Biochemist: Which surface does this antibody Fv cover on its target, D-galactarate dehydratase from Yoonia?

The target sequence is: MKKLLILPLIALAACEMPAVDEPVAEEVTTIPAMTLPPPPPRTARTVDQFDTTSAAERQAATQVSAAGAEIGRTIATLGSPTEPGIWLKTPLVTALTQGRIRYQGRTINIELRPSGGAAGSGSQISLAAMRLIEAPLTGLVELTVLR

The starting antibody is: VH: EVQLQESGPSLVKPSQTLSLTCSVTGDSINRDAWSWIRKFPGNKLEYMGYIHYDVIPDYHPSLKSRISITRDTSKNQYYLQLNSVTTEDTATYYCARGIGDYWGQGTSVTVSS VL: DIVLTQSPATLSVTPGDSVSLSCRASQSVSNYLHWYQQKSHESPRLLIKYASTLESGIPSRFSGSGSGTDFTLSINSVETEDFGMYFCQQNKKEPYTFGGGTKLEIK

Folding the sequences together gives this model.
């Protein structure tokens, strides 16, 4: 007795998923012209000429409302005045971070930028930030950095 | 070792322009503040100004119309120009780094007819 | 301008004496006050930076104190090489200014 086994043809429906284009989150940073400072002109020489921050941007930097955690202290000197804005380049952060600095009882909001330096190395502060904390441009400034 | 050296004329006539050069070795003038200071007869010091990157100070009103401080980073030099000099500009002129951790030897300038 | 008033104008001492030199600012300079020595025919030499920090290579008989408007340079046991002019200088606010100096001379 031989049983004839009819093998069913299994139709493999190949679900070929086309490569799905992941939605690109387009970072459209539409910043009001008053909050994104232009680079200074090539002819800049004075502090006012190098500081291209708007009054609104400066006012926003001085409106400190939230308590933050201290992440460290650093010694800063003036960084390149051709880099506009209110920033601190510091080894205390490893990524772009919105934070605060405190100098002699004055606190401001500031963008914290990684310096890429070794732990304990010095920091660089922007010209506009130095003016807001009322520190001399030629001096060393001791800063408390907060997140 | 950082060294600063002033150079320029030792005698300048009234109404002319005084031009001085500070040559820097052992450090780059790309960073830090670089200053001009003068010492008058009678041991009085005057801080004339600085250049820090390309940023210059708000000069004292008595100098503002006459003074220029510039730099040439390719030569590692910075410069003082003082226009319309008078006998009251007779002094020893110094260049200095930062808050004065290094100074040049000074150059004596006499303003006289 | 911030005026720095140094006193006394002249201080006559014997080697081995301890002395204090005063610098007073017309408004606060925080700790942005520096002290210099200048001997005859020499360039100024930085002694004390930021009110109280001894510059590298300066003898420990020199010290600085104060903040704000009232500053003191102290020399413990004056040595013969210490005679000369002493100046304070502020870099808190432009225009930066020097004091009028104190002459330290042998009695």
């Amino acid at each position: 007795m031989k049983k004839l086994l009819i093998l069913p043809l299994i139709a493999l429906a190949a679900c070929e998923m086309p490569a799905v284009d992941e939605p690109v989150a387009e970072e459209v940073t539409t910043i009001p012209a008053m909050t994104l400072p232009p680079p200074p002109p090539r002819t800049a020489r004075t502090v006012d000429q190098f500081d291209t921050t708007s009054a609104a941007e400066r006012q926003a930097a001085t409106q400190v409302s939230a308590a933050g955690a201290e992440i460290g202290r650093t010694i800063a000197t003036l960084g390149s005045p051709t880099e506009p804005g209110i920033w601190l380049k510091t080894p205390l952060v490893t990524a772009l971070t919105q934070g605060r600095i405190r100098y002699q009882g004055r606190t401001i909001n500031i963008e914290l930028r990684p310096s890429g330096g070794a732990a304990g190395s010095g920091s660089q502060i922007s010209l506009a930030a130095m003016r807001l904390i009322e520190a001399p441009l030629t001096g060393l400034v001791e800063l408390t950095v907060l997140r | 070792e950082v060294q600063l050296q002033e150079s320029g004329p030792s005698l300048v006539k009234p109404s002319q322009t005084l031009s001085l050069t500070c040559s820097v070795t052992g450090d780059s003038i790309n960073r830090d503040a670089w200053s001009w200071i003068r010492k008058f007869p009678g041991n009085k010091l005057e801080y004339m100004g600085y250049i820090h990157y390309d940023v210059i100070p708000d000069y004292h009103p008595s100098l503002k119309s006459r003074i220029s401080i510039t730099r040439d980073t390719s030569k590692n030099q910075y410069y003082l120009q003082l226009n319309s000099v008078t006998t009251e500009d007779t002094a020893t002129y110094y260049c200095a780094r930062g808050i004065g951790d290094y100074w040049g030897q000074g150059t004596s300038v006499t303003v006289s007819s | 301008d911030i005026v720095l008033t140094q006193s006394p104008a002249t201080l006559s001492v014997t080697p081995g004496d301890s002395v204090s030199l005063s610098c007073r600012a017309s408004q606060s300079v925080s700790n942005y006050l520096h002290w210099y020595q200048q001997k005859s025919h020499e360039s100024p030499r930085l002694l004390i930076k930021y009110a109280s920090t001894l510059e590298s290579g300066i003898p420990s008989r020199f010290s600085g104190s104060g903040s704000g408007t009232d500053f003191t340079l102290s020399i413990n046991s004056v040595e013969t090489e210490d005679f000369g002019m002493y100046f304070c200088q502020q870099n808190k606010k432009e225009p930066y200014t020097f004091g009028g100096g104190t002459k330290l001379e042998i009695k």

Structural biologist: Mostly loops, including Gly79 to Pro81 and Pro136 to Leu140, along with a helical patch at Phe50. All structures and binding changes here are computed predictions, not measurements. Antibody residues carry HC or LC for heavy or light chain, numbered sequentially along each; unlabelled residues are the target's.

Biochemist: What comes of the first round, HC Ile56 to Leu with HC Gly98 to Glu?

Structural biologist: The modelled interface improves, and both mutations enter the working design. HC Leu56 keeps isoleucine's packing and backbone hydrogen bond with Arg45, while HC Glu98 brushes Thr138, where glycine had no lasting contact. These small differences don't reveal which mutation helps.

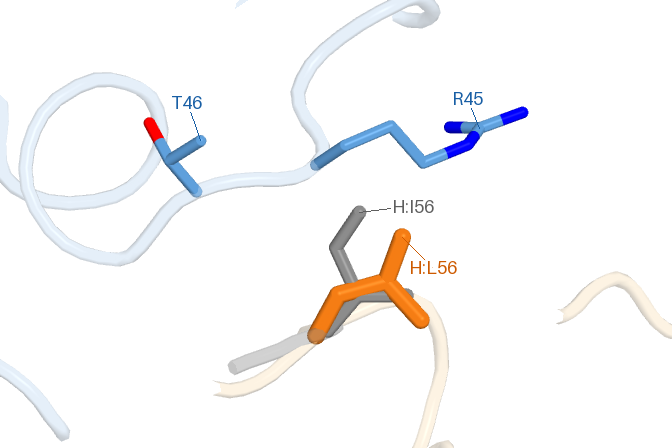
HC Ile56 to Leu beside Arg45 and Thr46, with the old side chain gray, the new one orange and target residues blue. The close-ups each come from a single predicted structure, whose polar contacts are dashed; the discussion ignores those that don't recur across predictions.

Biochemist: And HC Asp54 to Ala with HC Pro57 to Thr?

Structural biologist: The calculation strongly disfavors them. HC Thr57, which has the amide hydrogen proline lacks, bonds to the Arg45 backbone, but HC Ala54 loses aspartate's faint contacts. HC His52 also loses its bond to the Leu137 backbone and HC Val55 leaves Pro81, suggesting a poorly seated loop.

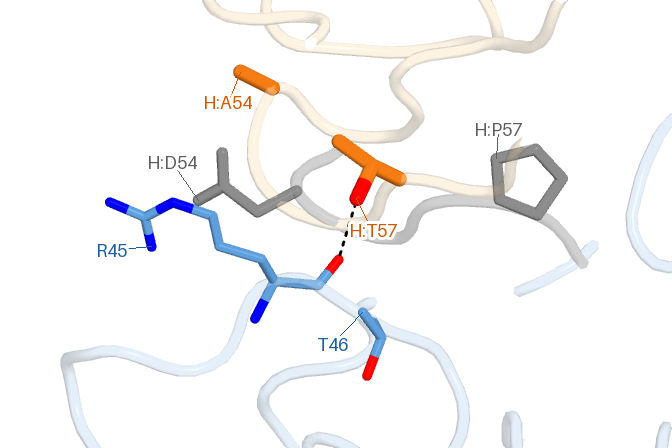
HC Pro57 to Thr and HC Asp54 to Ala near Arg45 and Thr46, with the old binder laid onto the new pose.

Biochemist: Suppose HC Val55 to Gly joins those same two mutations?

Structural biologist: That is expected to enhance affinity, and all three carry forward. HC Gly55 gives up valine's packing on Phe50, Pro81 and Leu127, but HC Ala54 now covers Phe50 and Pro81. HC Leu56 settles against Thr46, Val47 and Phe50, while HC Thr57 takes over its Arg45 backbone bond. Only glycine distinguishes this from the previous round, so removing the branched valine probably lets the loop rearrange.

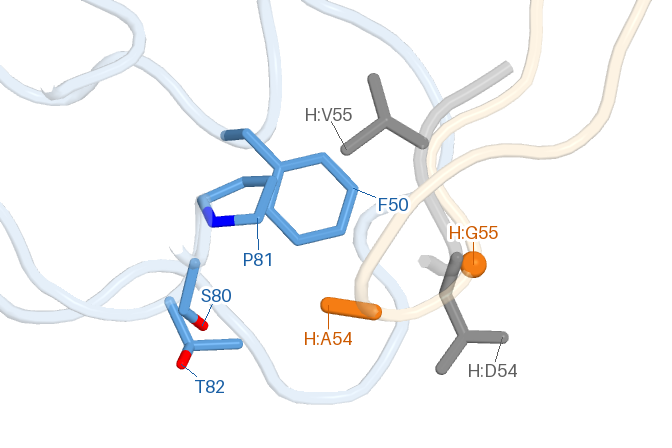
HC Val55 to Gly and HC Asp54 to Ala near Phe50 and Pro81, with the old binder laid onto the new pose.

Biochemist: What about HC Glu98 to Leu with LC Tyr50 to Pro?

Structural biologist: They are predicted to be very harmful. In the working design, HC Glu98 and LC Tyr50 hydrogen-bond to the backbones of Gly139 and Leu140, respectively. Neither new side chain can do that, which may explain why no reliable binding pose emerges.

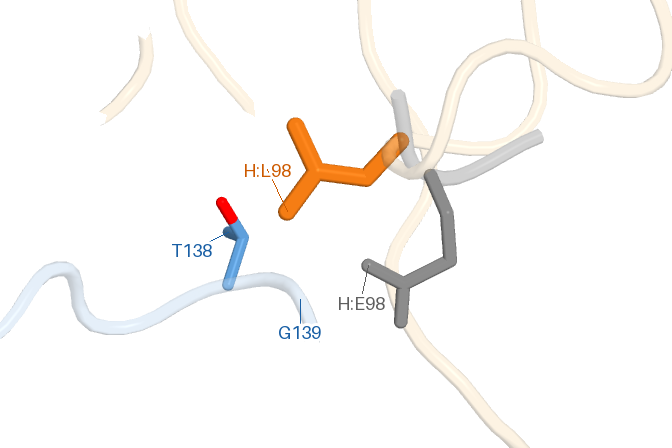
HC Glu98 to Leu near Thr138 and Gly139.

Biochemist: How do HC Arg31 to Leu and LC Glu94 to Trp fare?

Structural biologist: The modelled interface deteriorates sharply. The charged originals only graze Gln124 and Leu137, and their hydrophobic replacements find no stable partner. LC Asn91 loses its bond to the Thr138 backbone, but the contacts don't explain so large a decline.

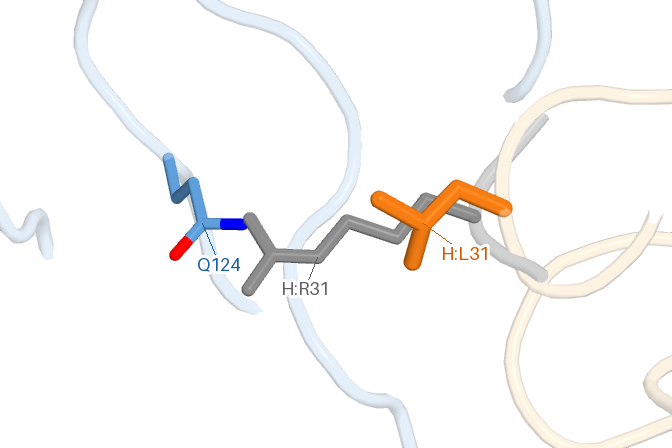
HC Arg31 to Leu near Gln124.

Biochemist: And HC Tyr53 to Leu, LC Tyr50 to Ile and LC Tyr96 to Thr?

Structural biologist: Together they are expected to reduce affinity greatly. HC Leu53 still meets Gly79 and Pro81, though no longer Ser80. LC Ile50 loses the Leu140 bond, and LC Thr96 loses both packing and hydrogen bonding with Thr138. The shorter side chains probably cannot span those gaps.

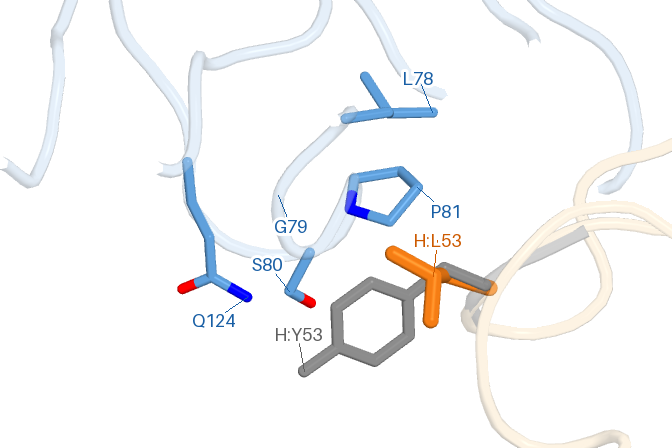
HC Tyr53 to Leu beside Gly79, Ser80 and Pro81.

Biochemist: What if HC Glu98 returns to Gly, alongside LC Asn31 to Thr?

Structural biologist: The calculation disfavors that. LC Thr31 skims Gln104 just as asparagine does, whereas HC Gly98 forfeits the Gly139 bond, and HC Leu56 slips off Pro81. This suggests glutamate is useful, though its effect isn't isolated.

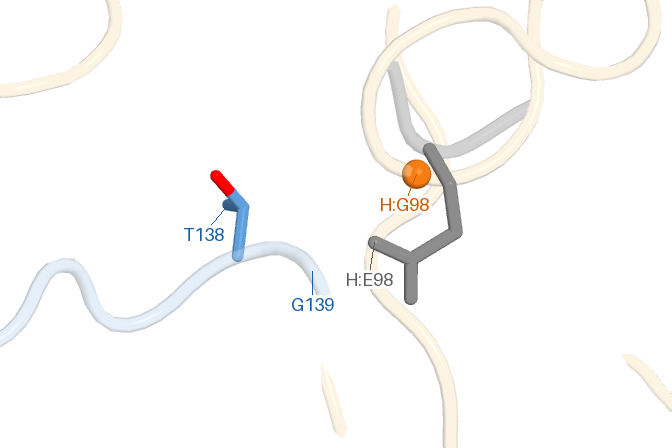
HC Glu98 to Gly near Thr138 and Gly139.

Biochemist: What happens with HC Tyr53 to Gly, HC Thr57 to Phe and LC Asn91 to Ser?

Structural biologist: That set is predicted to be very harmful, and its pose is uncertain. Glycine removes the ring lying across Gly79 to Pro81, phenylalanine adds bulk beside Arg45, and serine shortens a hydrogen-bonding partner of Thr138. Any of these could contribute.

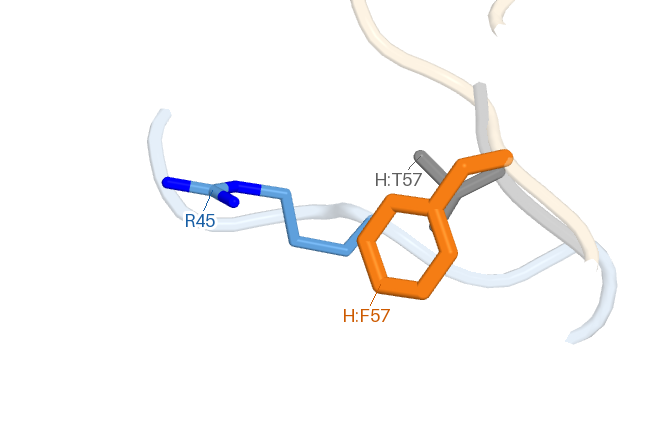
HC Thr57 to Phe beside Arg45.

Biochemist: And HC Leu56 to Met with LC Asn91 to Leu?

Structural biologist: Expected affinity falls steeply. HC Met56 stays on the hydrophobic patch, exchanging Thr46 for Leu127. LC Leu91 cannot reproduce asparagine's hydrogen bonds to Thr138, while HC Ala33 loses Thr138 and HC His52 loses its Leu137 bond. A loosened hold on that target loop is a plausible cause.

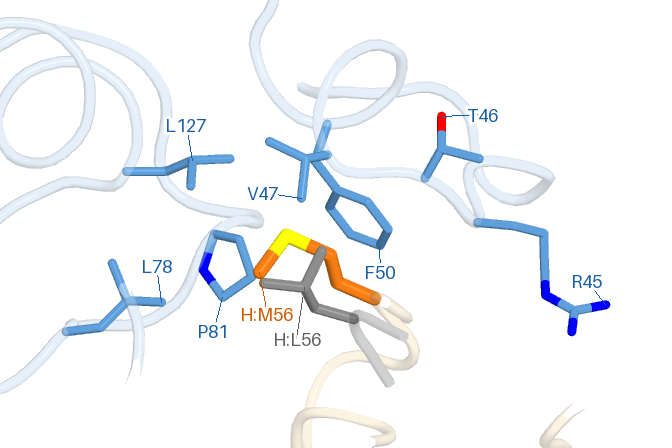
HC Leu56 to Met among Val47, Phe50, Pro81 and Leu127.

Biochemist: How about HC Tyr50 to Asp, HC His52 to Ala and HC Tyr53 to Asp?

Structural biologist: They are heavily disfavored by the calculation, which cannot place the antibody reliably. The original rings rest on Thr138, Leu78 and Gly79 to Pro81. Replacing them probably sacrifices packing and brings in charges that are costly to bury.

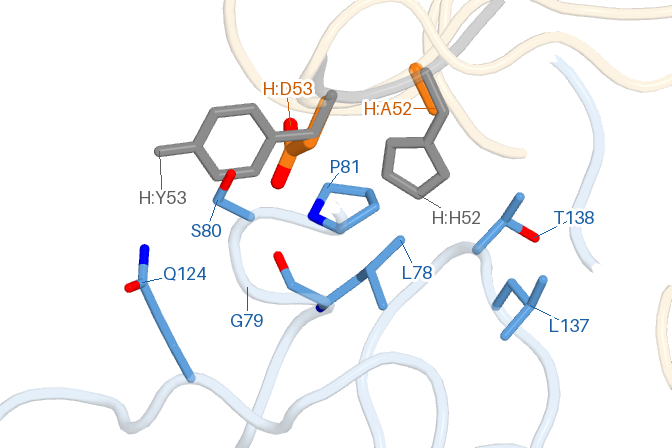
HC Tyr53 to Asp and HC His52 to Ala near Leu78, Pro81 and Leu137, with the variant laid onto the earlier pose.

Biochemist: What of HC Leu56 to Asp with LC Asn91 to Gly?

Structural biologist: A large reduction in affinity is expected, with no dependable pose. Aspartate seems ill suited to leucine's nonpolar neighbors Val47, Phe50 and Pro81, and glycine deletes the amide side chain that bonds to Thr138.

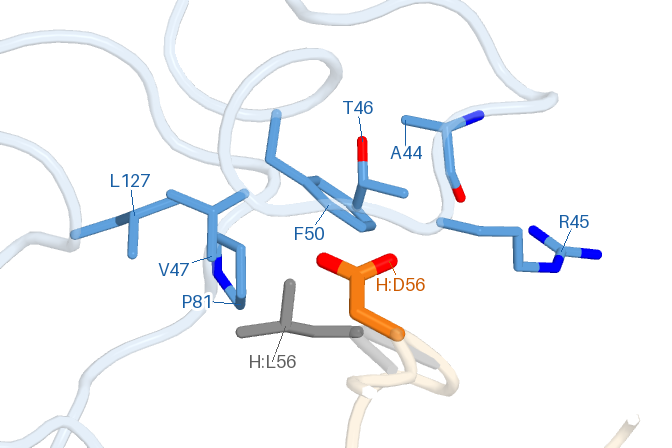
HC Leu56 to Asp near Val47, Phe50 and Pro81, with the variant laid onto the earlier pose.

Biochemist: And HC Leu56 to Ile with HC Thr57 to Leu?

Structural biologist: The modelled interface deteriorates. HC Ile56 keeps Phe50 and Pro81 but trades Thr46 and Val47 for Leu127. HC Leu57 retains the backbone pairing with Arg45, replacing threonine's additional hydrogen bond with packing. Either the altered branching or the missing hydroxyl may matter.

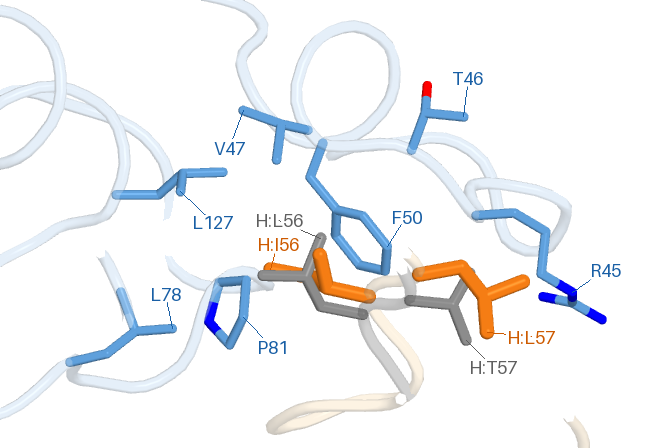
HC Leu56 to Ile and HC Thr57 to Leu near Arg45, Val47, Phe50 and Leu127.

Biochemist: What does HC Ala33 to Val do with HC Leu56 to Tyr?

Structural biologist: The pair is predicted to be severely harmful. HC Ala33 sits against Thr138 and HC Leu56 against the Phe50 patch, so enlarging them may cause crowding, but there is no trustworthy pose to confirm it.

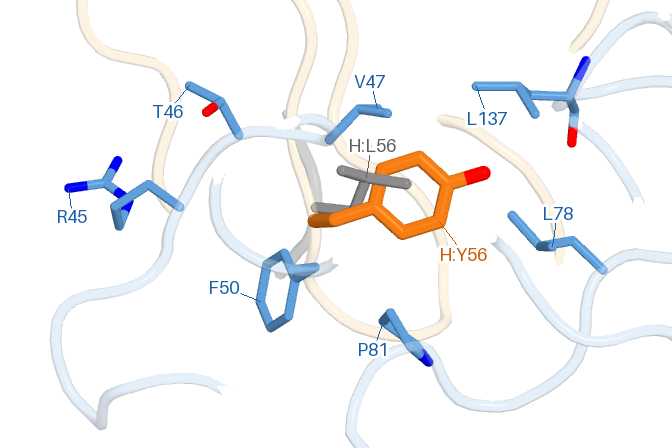
HC Leu56 to Tyr near Val47, Phe50 and Pro81.

Biochemist: And HC Tyr53 to Lys with LC Tyr32 to Asn?

Structural biologist: They are predicted to be harmless but bring no gain, so the working design stays. HC Lys53 keeps Pro81 and exchanges Gly79 and Ser80 for packing and a backbone bond at Leu78. LC Asn32 loses the ring's packing on Tyr103, Pro136 and Val141, yet bonds to Tyr103 and Gln104. New bonds to Gln104 from LC Asn31 and LC Lys92 may help compensate.

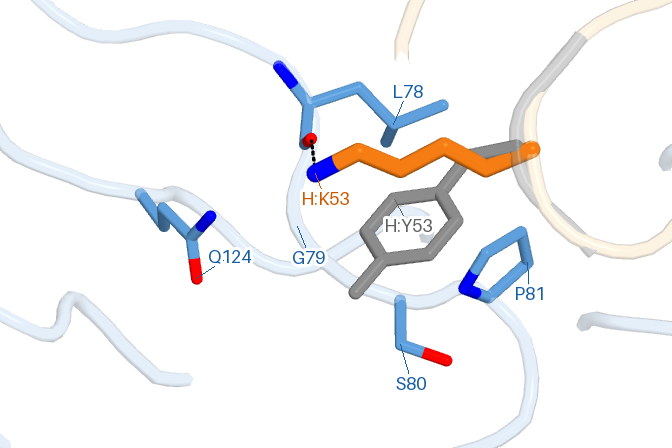
HC Tyr53 to Lys beside Leu78 and Pro81.

Biochemist: How does HC Gly55 to Asp with LC Tyr32 to Val compare?

Structural biologist: The modelled interface is about as good, and neither mutation is kept. HC Asp55 leans on Arg45, which glycine hardly reaches, perhaps offsetting LC Val32 retaining only Pro136. As in the previous round, LC Asn91 loses its Thr138 backbone bond, so that bond appears dispensable.

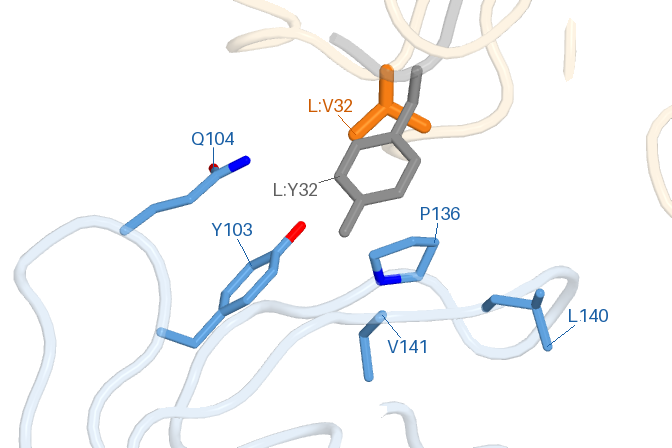
LC Tyr32 to Val near Tyr103, Pro136 and Val141.

Biochemist: What about reverting HC Ala54 to Asp and HC Leu56 to Ile?

Structural biologist: The calculation strongly disfavors it and finds no convincing pose. Aspartate would put a charge where alanine meets Phe50 and Pro81. Since the other round restoring HC Ile56 costs less, aspartate is a reasonable suspect, though unproven.

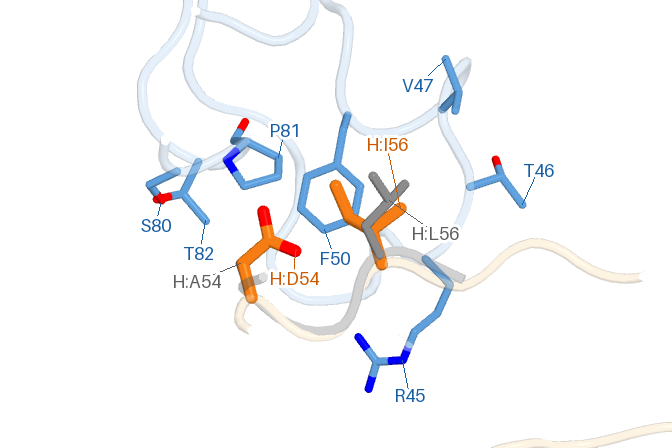
HC Leu56 to Ile and HC Ala54 to Asp near Phe50 and Pro81, with the variant laid onto the earlier pose.

Biochemist: And HC Arg31 to Gly, HC Ala33 to Val and HC Gly55 to Asp?

Structural biologist: The modelled interface deteriorates markedly. HC Gly31 loses a glancing contact with Gln124, HC Asp55 again meets Arg45, and HC Val33 still touches Thr138. However, hydrogen bonds to the backbones of Leu137, Thr138 and Gly139 disappear, possibly because the larger valine displaces that loop.

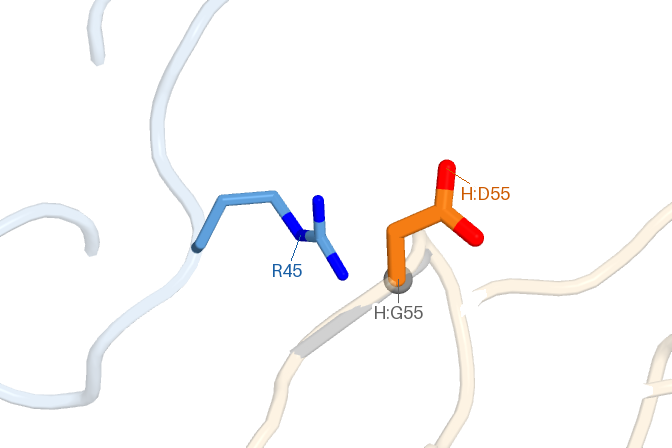
HC Gly55 to Asp beside Arg45.

Biochemist: Which design comes out best overall?

Structural biologist: The one from round three, which the calculation strongly favors over the start. It carries HC Ala54, HC Gly55, HC Leu56, HC Thr57 and HC Glu98.

Its sequence is: VH: EVQLQESGPSLVKPSQTLSLTCSVTGDSINRDAWSWIRKFPGNKLEYMGYIHYAGLTDYHPSLKSRISITRDTSKNQYYLQLNSVTTEDTATYYCAREIGDYWGQGTSVTVSS VL: DIVLTQSPATLSVTPGDSVSLSCRASQSVSNYLHWYQQKSHESPRLLIKYASTLESGIPSRFSGSGSGTDFTLSINSVETEDFGMYFCQQNKKEPYTFGGGTKLEIK

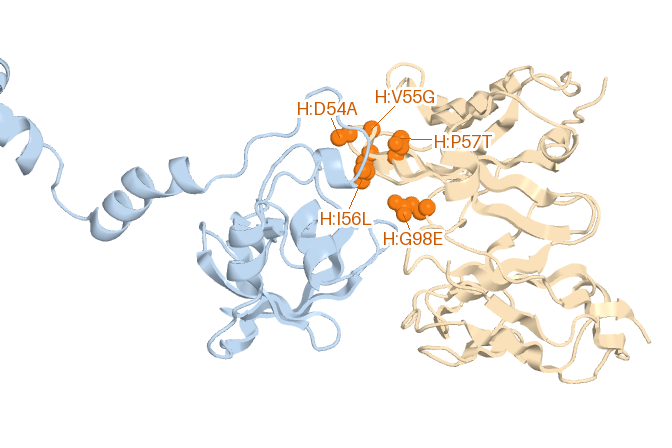
The final complex, with the target pale blue, the binder pale orange and side chains that differ from the start as orange spheres.

Biochemist: So what does this target want from a binder?

Structural biologist: At the Phe50 and Pro81 patch, the predictions favor small, nonpolar HC Ala54 and aliphatic HC Leu56, with glycine rather than valine between them and HC Thr57 pairing with the Arg45 backbone. Around Thr138, they favor compact HC Ala33, aromatic HC Tyr50, and hydrogen-bonding partners for the loop: HC His52, HC Glu98, LC Tyr50, LC Asn91 and LC Tyr96. HC Tyr53 and LC Tyr32 seem replaceable when other contacts compensate.

Because mutations come in groups, most individual preferences remain inferences. Still, the predictions argue against charge on the hydrophobic patch, extra bulk at HC positions 33 and 56, and stripping the polar groups that hold Leu137 to Leu140.